The binder covered a patch of a bacterial methyltransferase domain-containing protein where helices and loops presented a cluster of tryptophans and a phenylalanine, bordered by lysines and arginines. The binder itself was a helical minibinder of 70 residues. All structures and binding outcomes described here were computed, and none was measured in an experiment.

Target sequence: MESHYDQFAQNFSQTRQHGWPEFEKIAPLLKKHQRVLDLGCGNGRLRNFLPTDIIPQGFYHGFDLSKNMLRIAQESFPYDHFFQGSFANPLPFGSENFDLVISIAAFHHLLKPTEQTQCLSELFRITKPGGKVFLTTWKIPKKYRQYNWNRKDWWLSGFKNYLVPFGKDKHPRYYRTVPGKTLAKKMKNAGFKIISHQLFRGKNWIVIAEKPKNN

Starting binder sequence: MMIKLTEKEIEAIEDFLVYEISDETYAKYSLKEQKRMYKILKALDLGADELSEDDIKFLIKIYIESIKNN

In silico complex, binder last:
């Protein structure tokens, strides 16, 4: 007989195929009573997929730059914890604080390699020994190169720093593409053991890493 | 002389230039070399299906260097 957790993970993964496919890769990482950080949490959407009998109220922590998104998150999840700030800066958490760190579609907004390295060093610091980190970055479709041909910053960055028009008004959004192999190497250099990295559904790179249990 | 490229060869060159050169390795190239990579990538993305022998030799050189600096 499958464990209650394994059956939950199967059912949740099937349901999420219509809404948030990446959760399929998060569900197997969940263990009871983990302290979880959602880095770049937005409105707290991830919390809806973390069952409270596994991740109790008060064990989910959201960190985001947007005060408006955090107001929505706090209203939706009044017993969890939300913090405003930029993960380009040192994080306001103590060392070895979290069992699981999740960052979905947020890391690619760090536009400088030094910011990426600093963020990963901070993730290593705040993660408990044996704790895991789950990161995704967007594989920017080739069609968006056309908006960057006249941008010297694009080719000076090694074709990595993109302007992407967003929405009907074509407001610029800025990304730094970080392929999964590159992200995994950066995480290994920060001290993590790499569990896996992959291109998920042709759209997003996913890296799963672990802080070693040493000492 | 110009050398005709298949679609697969074009995709491989584009993927190499965009995804497979590390930040550390890319920073070691001169601005002239970086601009040359940009011109090649732009031409291929805009529909060019051929490159000069000299551009191909250049791409082979940076590929070998990228493997060594892995």
């Amino acid at each position: 007989m499958e464990s209650h957790y394994d059956q939950f993970a199967q059912n949740f993964s099937q349901t999420r195929q219509h809404g948030w496919p990446e959760f399929e890769k998060i569900a197997p990482l969940l263990k009871k009573h983990q302290r979880v950080l959602d880095l770049g949490c937005g409105n707290g959407r991830l919390r809806n997929f973390l069952p409270t009998d596994i991740i109790p109220q008060g064990f989910y922590h959201g960190f985001d730059l947007s005060k408006n998104m955090l107001r929505i998150a706090q209203e939706s999840f009044p017993y969890d914890h939300f913090f405003q700030g930029s993960f380009a800066n040192p994080l306001p958490f103590g060392s070895e604080n979290f069992d699981l760190v999740i960052s979905i579609a947020a890391f690619h907004h760090l536009l400088k390699p030094t910011e990426q390295t600093q963020c990963l060093s901070e993730l290593f610091r705040i993660t408990k020994p044996g704790g895991k980190v789950f990161l995704t970055t967007w594989k920017i479709p080739k069609k968006y190169r056309q908006y960057n041909w006249n941008r010297k910053d694009w080719w000076l960055s090694g074709f990595k720093n993109y302007l992407v028009p967003f929405g009907k008004d074509k407001h610029p959004r800025y990304y730094r593409t970080v392929p999964g192999k590159t992200l995994a190497k950066k995480m290994k250099n920060a001290g993590f053991k790499i569990i896996s990295h992959q291109l998920f559904r042709g759209k997003n790179w996913i890296v799963i890493a672990e802080k070693p249990k040493n000492n | 002389m110009m050398i005709k490229l298949t679609e697969k060869e074009i995709e491989a060159i584009e993927d190499f230039l965009v995804y497979e050169i590390s930040d550390e390795t890319y920073a070691k190239y001169s601005l002239k070399e970086q601009k040359r990579m940009y011109k090649i990538l732009k031409a291929l993305d805009l529909g060019a299906d051929e490159l000069s022998e000299d551009d191909i030799k250049f791409l082979i050189k940076i590929y070998i260097e990228s493997i060594k600096n892995n």

In the starting model, the binder's third helix lay across the target's Trp149, Trp154, Trp155 and Phe159. Its first helix faced the target's Lys139 and Lys142, while its second reached the target's Gly158, Lys160 and Arg176. Each mutant was made from the working design, meaning the best binder up to that point, and was compared with it.

With p.Tyr26Glu, predicted binding weakened. Tyr26, on the binder's second helix, had hydrogen-bonded to the backbone of target Trp155 and rested against target Ser157 and Gly158. Glutamate replaced these contacts with a salt bridge to target Lys160, but binder Asp23 lost its own bridge to that lysine. The new charge pair probably just displaced an old one, and closer contact between binder Leu31 and target Trp155 did not make up for the missing ring. Tyr26 stayed.

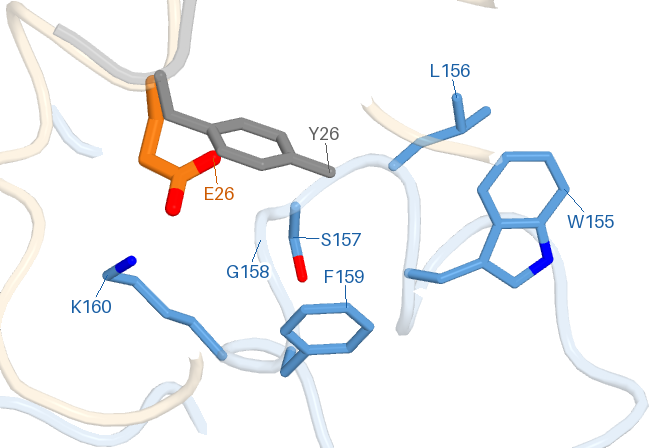
The p.Tyr26Glu site, with the old side chain in gray, the new one in orange and target residues Trp155 through Lys160 in blue. In every panel, a dashed line is a polar contact in that particular model; some don't hold up in repeat predictions, and the text doesn't count them.

Introduced into the binder's C-terminus, p.Asn70Phe was a neutral change for modelled binding. The asparagine had only grazed target Lys185, and the phenylalanine did the same. A large hydrophobic side chain generally needs a surface to bury itself against, and this one apparently found none. The mutation was not kept.

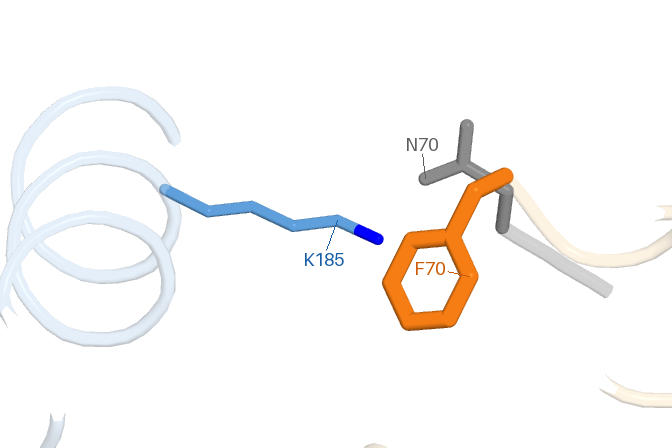
The p.Asn70Phe site beside target Lys185.

The predicted outcome for p.Glu14Asp with p.Asp23Ile was a loss. On the binder's first helix, Asp14 kept the salt bridge to target Lys142 and added one to target Arg145. On the second, Asp23 had touched target Pro113 and paired with target Lys160, Arg176 and Lys186, whereas isoleucine scarcely reached the arginine. The backbone hydrogen bond to target Lys160 also moved from binder Ile21 to Val18, and binder Tyr26 left target Ser157. Removing an acid from a basic patch seemed the likelier cause, although neither mutation was tested alone. Both were dropped.

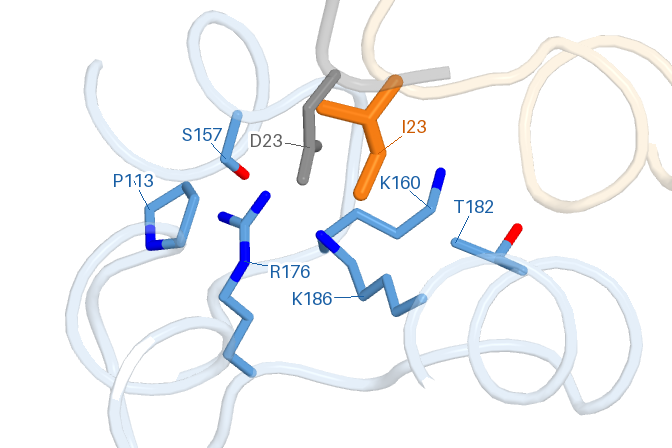
The p.Asp23Ile site with target Pro113, Lys160, Arg176 and Lys186.

The takeaway for p.Leu31Ile was that computed binding held steady. Leu31, on the binder's third helix, had sat at the fringe of target Trp155 and Leu156. Isoleucine settled more firmly against the tryptophan, but exchanging such similar side chains seemed to matter little, and the working design kept leucine.

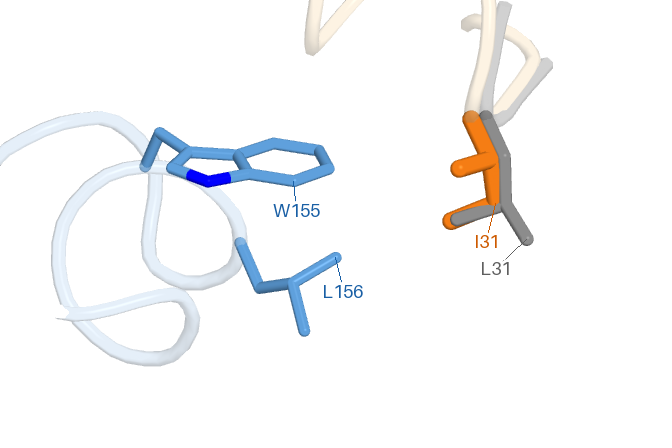
The p.Leu31Ile site with target Trp155 and Leu156.

With p.Tyr38Trp, predicted binding improved. From the binder's third helix, Tyr38 had pressed against target Trp149, Trp154, Trp155 and Phe159 while hydrogen-bonding to the backbone of Trp149. Tryptophan preserved that bond and the packing, except against Trp149 itself. Since it gained no new partner, the benefit may have come from the larger indole filling the aromatic cluster better while still offering a hydrogen-bond donor. This mutant became the working design.

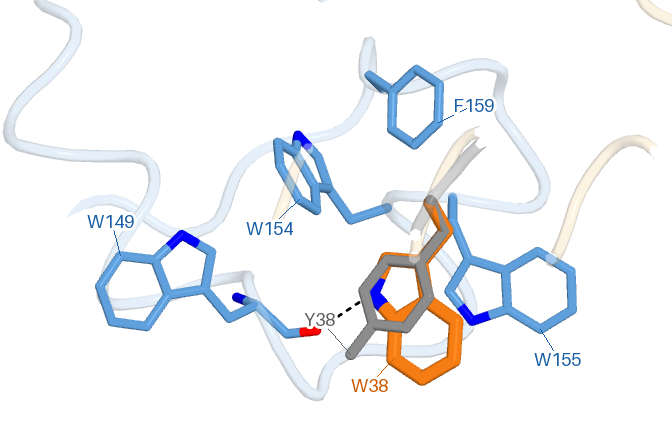
The p.Tyr38Trp site among target Trp149, Trp154, Trp155 and Phe159.

Introduced into that binder, p.Glu14Gln was an improvement for modelled binding. The salt bridge from binder Glu14 to target Lys142 became a hydrogen bond from a neutral amide of similar length. Exposed salt bridges often yield little, because charged groups must give up favorable contacts with water to form them. That may have applied here, though the contacts alone did not explain the gain. Gln14 was carried forward.

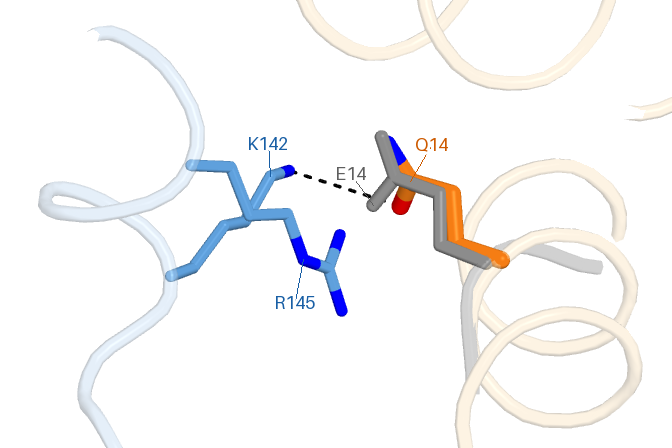
The p.Glu14Gln site with target Lys142 and Arg145.

Against the working design, the computed outcome for p.Gln34Lys with p.Leu46Lys was a gain. Both positions lay on the binder's third helix and kept their partners, target Trp155 for residue 34 and target Trp149 for residue 46. Lysine can lay its hydrocarbon stem along an indole while its charged tip stays in water or interacts with the ring face, which plausibly suited these sites. The credit could not be divided between the mutations, and both were kept.

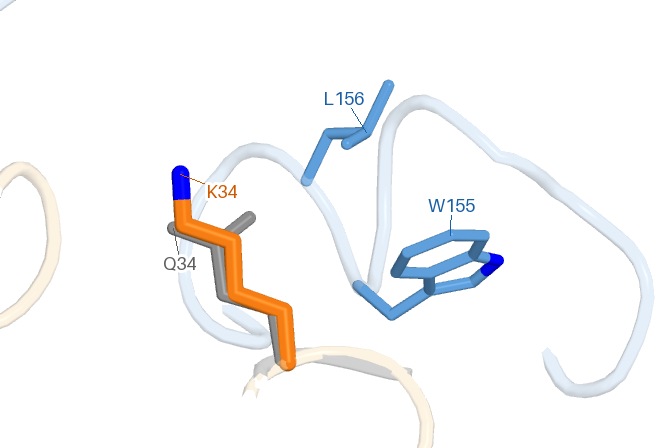
The p.Gln34Lys site with target Trp155 and Leu156.

For p.Tyr26Thr with p.Lys46Tyr, the takeaway was that predicted binding deteriorated sharply. Binder Tyr26 had bonded to the backbone of target Trp155 and covered target Leu156, Ser157 and Gly158, but the short threonine made no lasting contact. Binder Tyr46 still lay against target Trp149, and binder Trp38 and Leu41 now touched that ring too. However, the hydrogen bonds from binder Lys42 to target Asn150 and from binder Asp45 to target Trp149 disappeared. Damage from losing Tyr26 would agree with the earlier glutamate mutant, although Tyr46 may have contributed. Neither mutation was retained.

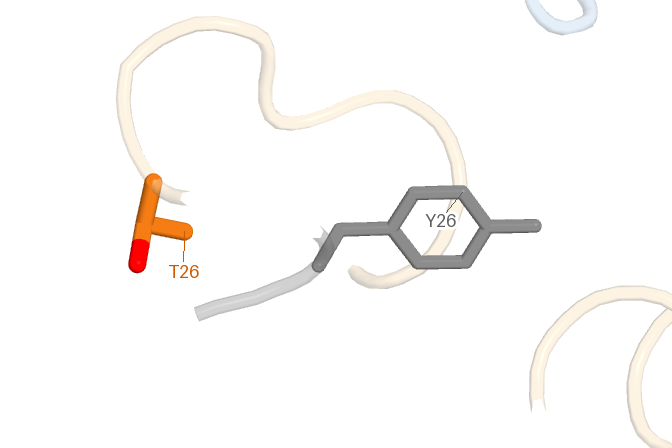
The p.Tyr26Thr site, with the old binder laid onto the new pose and no target residue near enough to draw.

With p.Val18Asn, modelled binding weakened. Val18, on the binder's first helix, had only skimmed target Arg145, Gly158, Phe159, Lys160 and Tyr162. Asparagine leaned against the arginine and hydrogen-bonded to the tyrosine, so the contacts offered no obvious reason for the loss. One possibility is that partly burying a polar amide cost more than the new bond returned. Valine stayed.

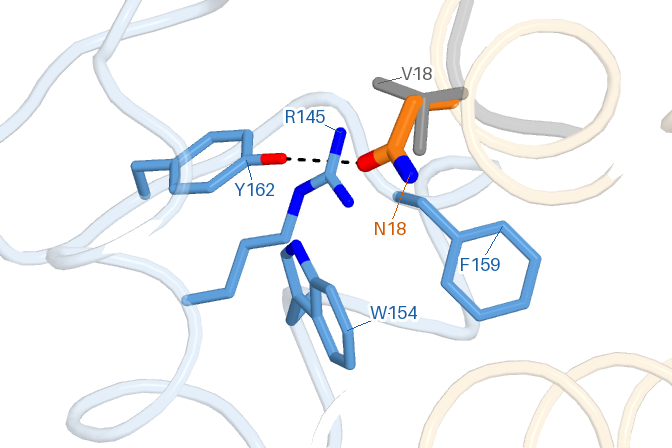
The p.Val18Asn site with target Arg145, Trp154, Phe159 and Tyr162.

Introduced together, p.Val18Lys and p.Lys35Ile were a large setback for predicted binding. Binder Lys18 brought a positive charge close to target Arg145, while binder Ile35 rested on target Trp155 as the lysine had. Elsewhere, binder Gln14, Tyr19 and Tyr26 lost their respective contacts with target Lys142, Lys139 and Ser157. Charge repulsion may have unsettled the first helix, though a contribution from Ile35 could not be excluded. The pair was discarded.

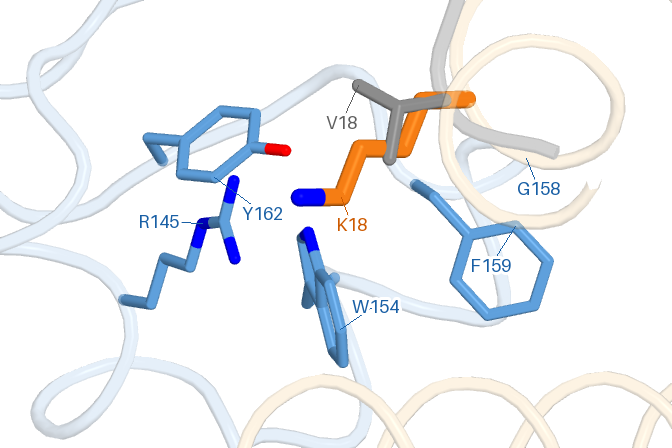
The p.Val18Lys site with target Arg145, Trp154, Gly158, Phe159 and Tyr162.

The computed outcome for p.Tyr19Trp was a wash. Tyr19, on the binder's first helix, had lain against target Lys139 and Pro179, and tryptophan extended that footprint to target Thr177 and Trp205. The backbone hydrogen bond to target Lys160 shifted from binder Ile21 to Val18. Either ring seemed adequate here, and the working design kept tyrosine.

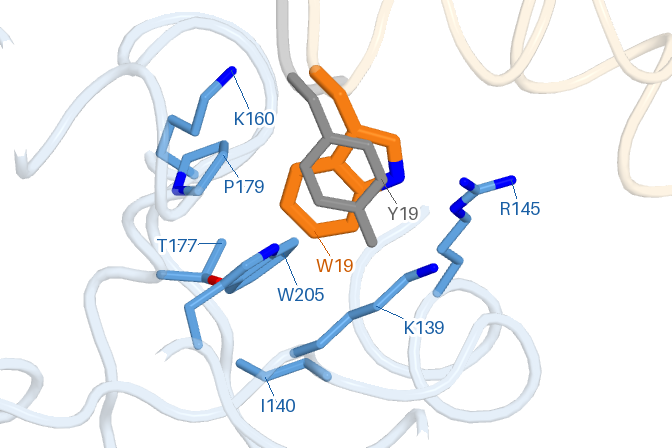
The p.Tyr19Trp site with target Lys139, Thr177, Pro179 and Trp205.

The takeaway for p.Asp23Ser with p.Tyr26Glu was that expected binding fell steeply. Binder Asp23 had formed salt bridges with target Arg176 and Lys186, and binder Tyr26 had held the target stretch from Trp155 to Gly158. The mutant could not be placed reliably on the target, so its contacts were unknown. Removing both anchors probably left the second helix with little grip. The working design was unchanged.

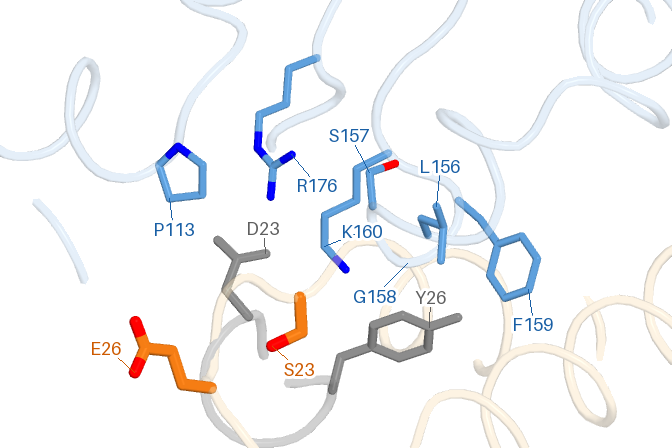
The p.Asp23Ser and p.Tyr26Glu sites, with the mutant laid onto the earlier design's pose near target Pro113, Gly158, Lys160 and Arg176.

With p.Lys35Ser and p.Asp45Ile, both on the binder's third helix, predicted binding weakened. Serine hardly reached target Trp155, and binder Leu31 lost its hold on that ring as well. Binder Asp45 had made a salt bridge to target Arg145 and a hydrogen bond to target Trp149, whereas isoleucine offered only nonpolar contact with those residues and with target Gln146 and Trp154. Binder Gln14 switched from target Lys142 to Arg145, and binder Glu11 and Asp15 paired with the lysine instead. These new interactions apparently fell short of what was lost, though either mutation could have been responsible. Neither was kept.

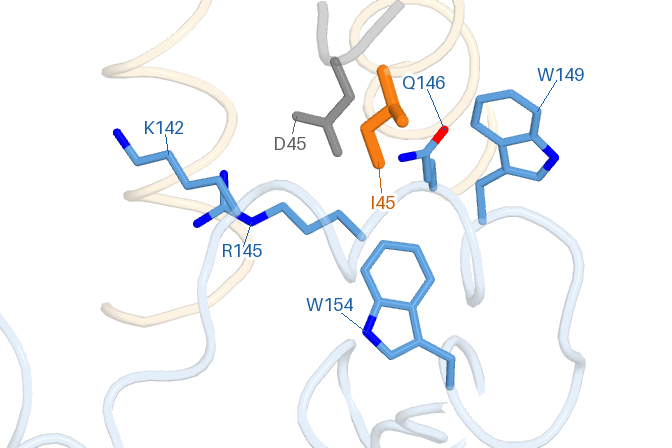
The p.Asp45Ile site with target Lys142, Arg145, Gln146, Trp149 and Trp154.

Introduced alone, p.Lys46Gly was a setback for modelled binding. Binder Lys46 had rested on target Trp149, and glycine had no side chain to take its place. Binder Trp38 and Leu41 gained contact with that ring, but the hydrogen bonds from binder Gln14, Lys42 and Asp45 to target Lys142, Asn150 and Trp149, respectively, were lost. Glycine also tends to destabilize helices, so it may have loosened its neighbors. Lys46 remained.

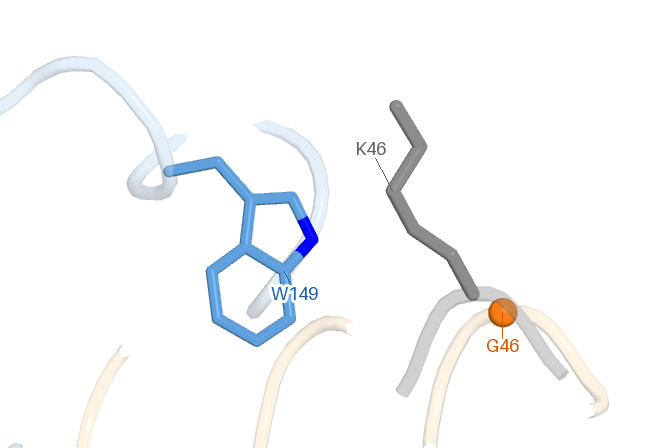
The p.Lys46Gly site beside target Trp149.

The predicted outcome for p.Asp23His with p.Leu31Asp was a heavy loss. The mutations removed the acid that had paired with target Arg176 and Lys186 and put a charge where leucine had met target Trp155. Either could plausibly have hurt, but no trustworthy arrangement of the complex emerged to show what happened. Both were rejected.

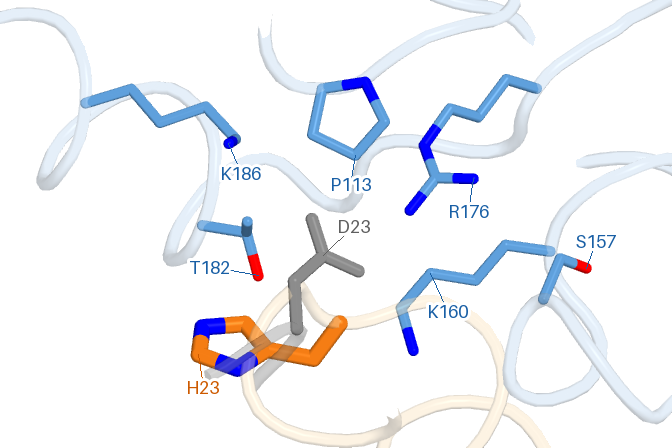
The p.Asp23His site, with the mutant laid onto the earlier design's pose near target Lys160, Arg176 and Lys186.

The best design overall carried p.Glu14Gln, p.Gln34Lys, p.Tyr38Trp and p.Leu46Lys. Its predicted binding was far better than that of the starting binder, and its interface was modelled with confidence.

Final binder sequence: MMIKLTEKEIEAIQDFLVYEISDETYAKYSLKEKKRMWKILKALDKGADELSEDDIKFLIKIYIESIKNN

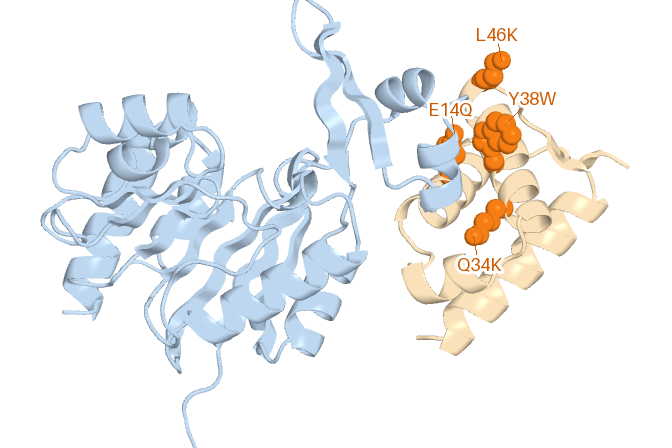
The whole final complex, with the target in pale blue, the binder in pale orange and the side chains that differ from the start as orange spheres.

Taken together, the predictions favored a binder whose third helix covered the target's aromatic cluster. At its center, they preferred tryptophan at binder position 38, fitted against target Trp154, Trp155 and Phe159 and bonded to the backbone of target Trp149, with the hydrophobic Met37 and Leu41 of the binder alongside. Around that center they favored side chains with enough hydrocarbon to lie on the rings: binder Leu31, Lys34 and Lys35 on target Trp155, and binder Lys42 and Lys46 on target Trp149.

Beyond the cluster, the predictions favored tyrosine at binder position 26, to bond with the target backbone, and aspartates at positions 23 and 45, to meet the basic border, although the evidence for both acids came from paired mutations. On the binder's first helix, they favored a neutral glutamine at 14, a small nonpolar valine at 18 and either tyrosine or tryptophan at 19. They argued against stripping the second helix of its anchors, placing asparagine or lysine at position 18 near target Arg145, and putting glycine at 46. Added contacts alone were a poor guide to predicted binding, since the mutations that were kept all preserved an existing partner and changed the chemistry used to meet it.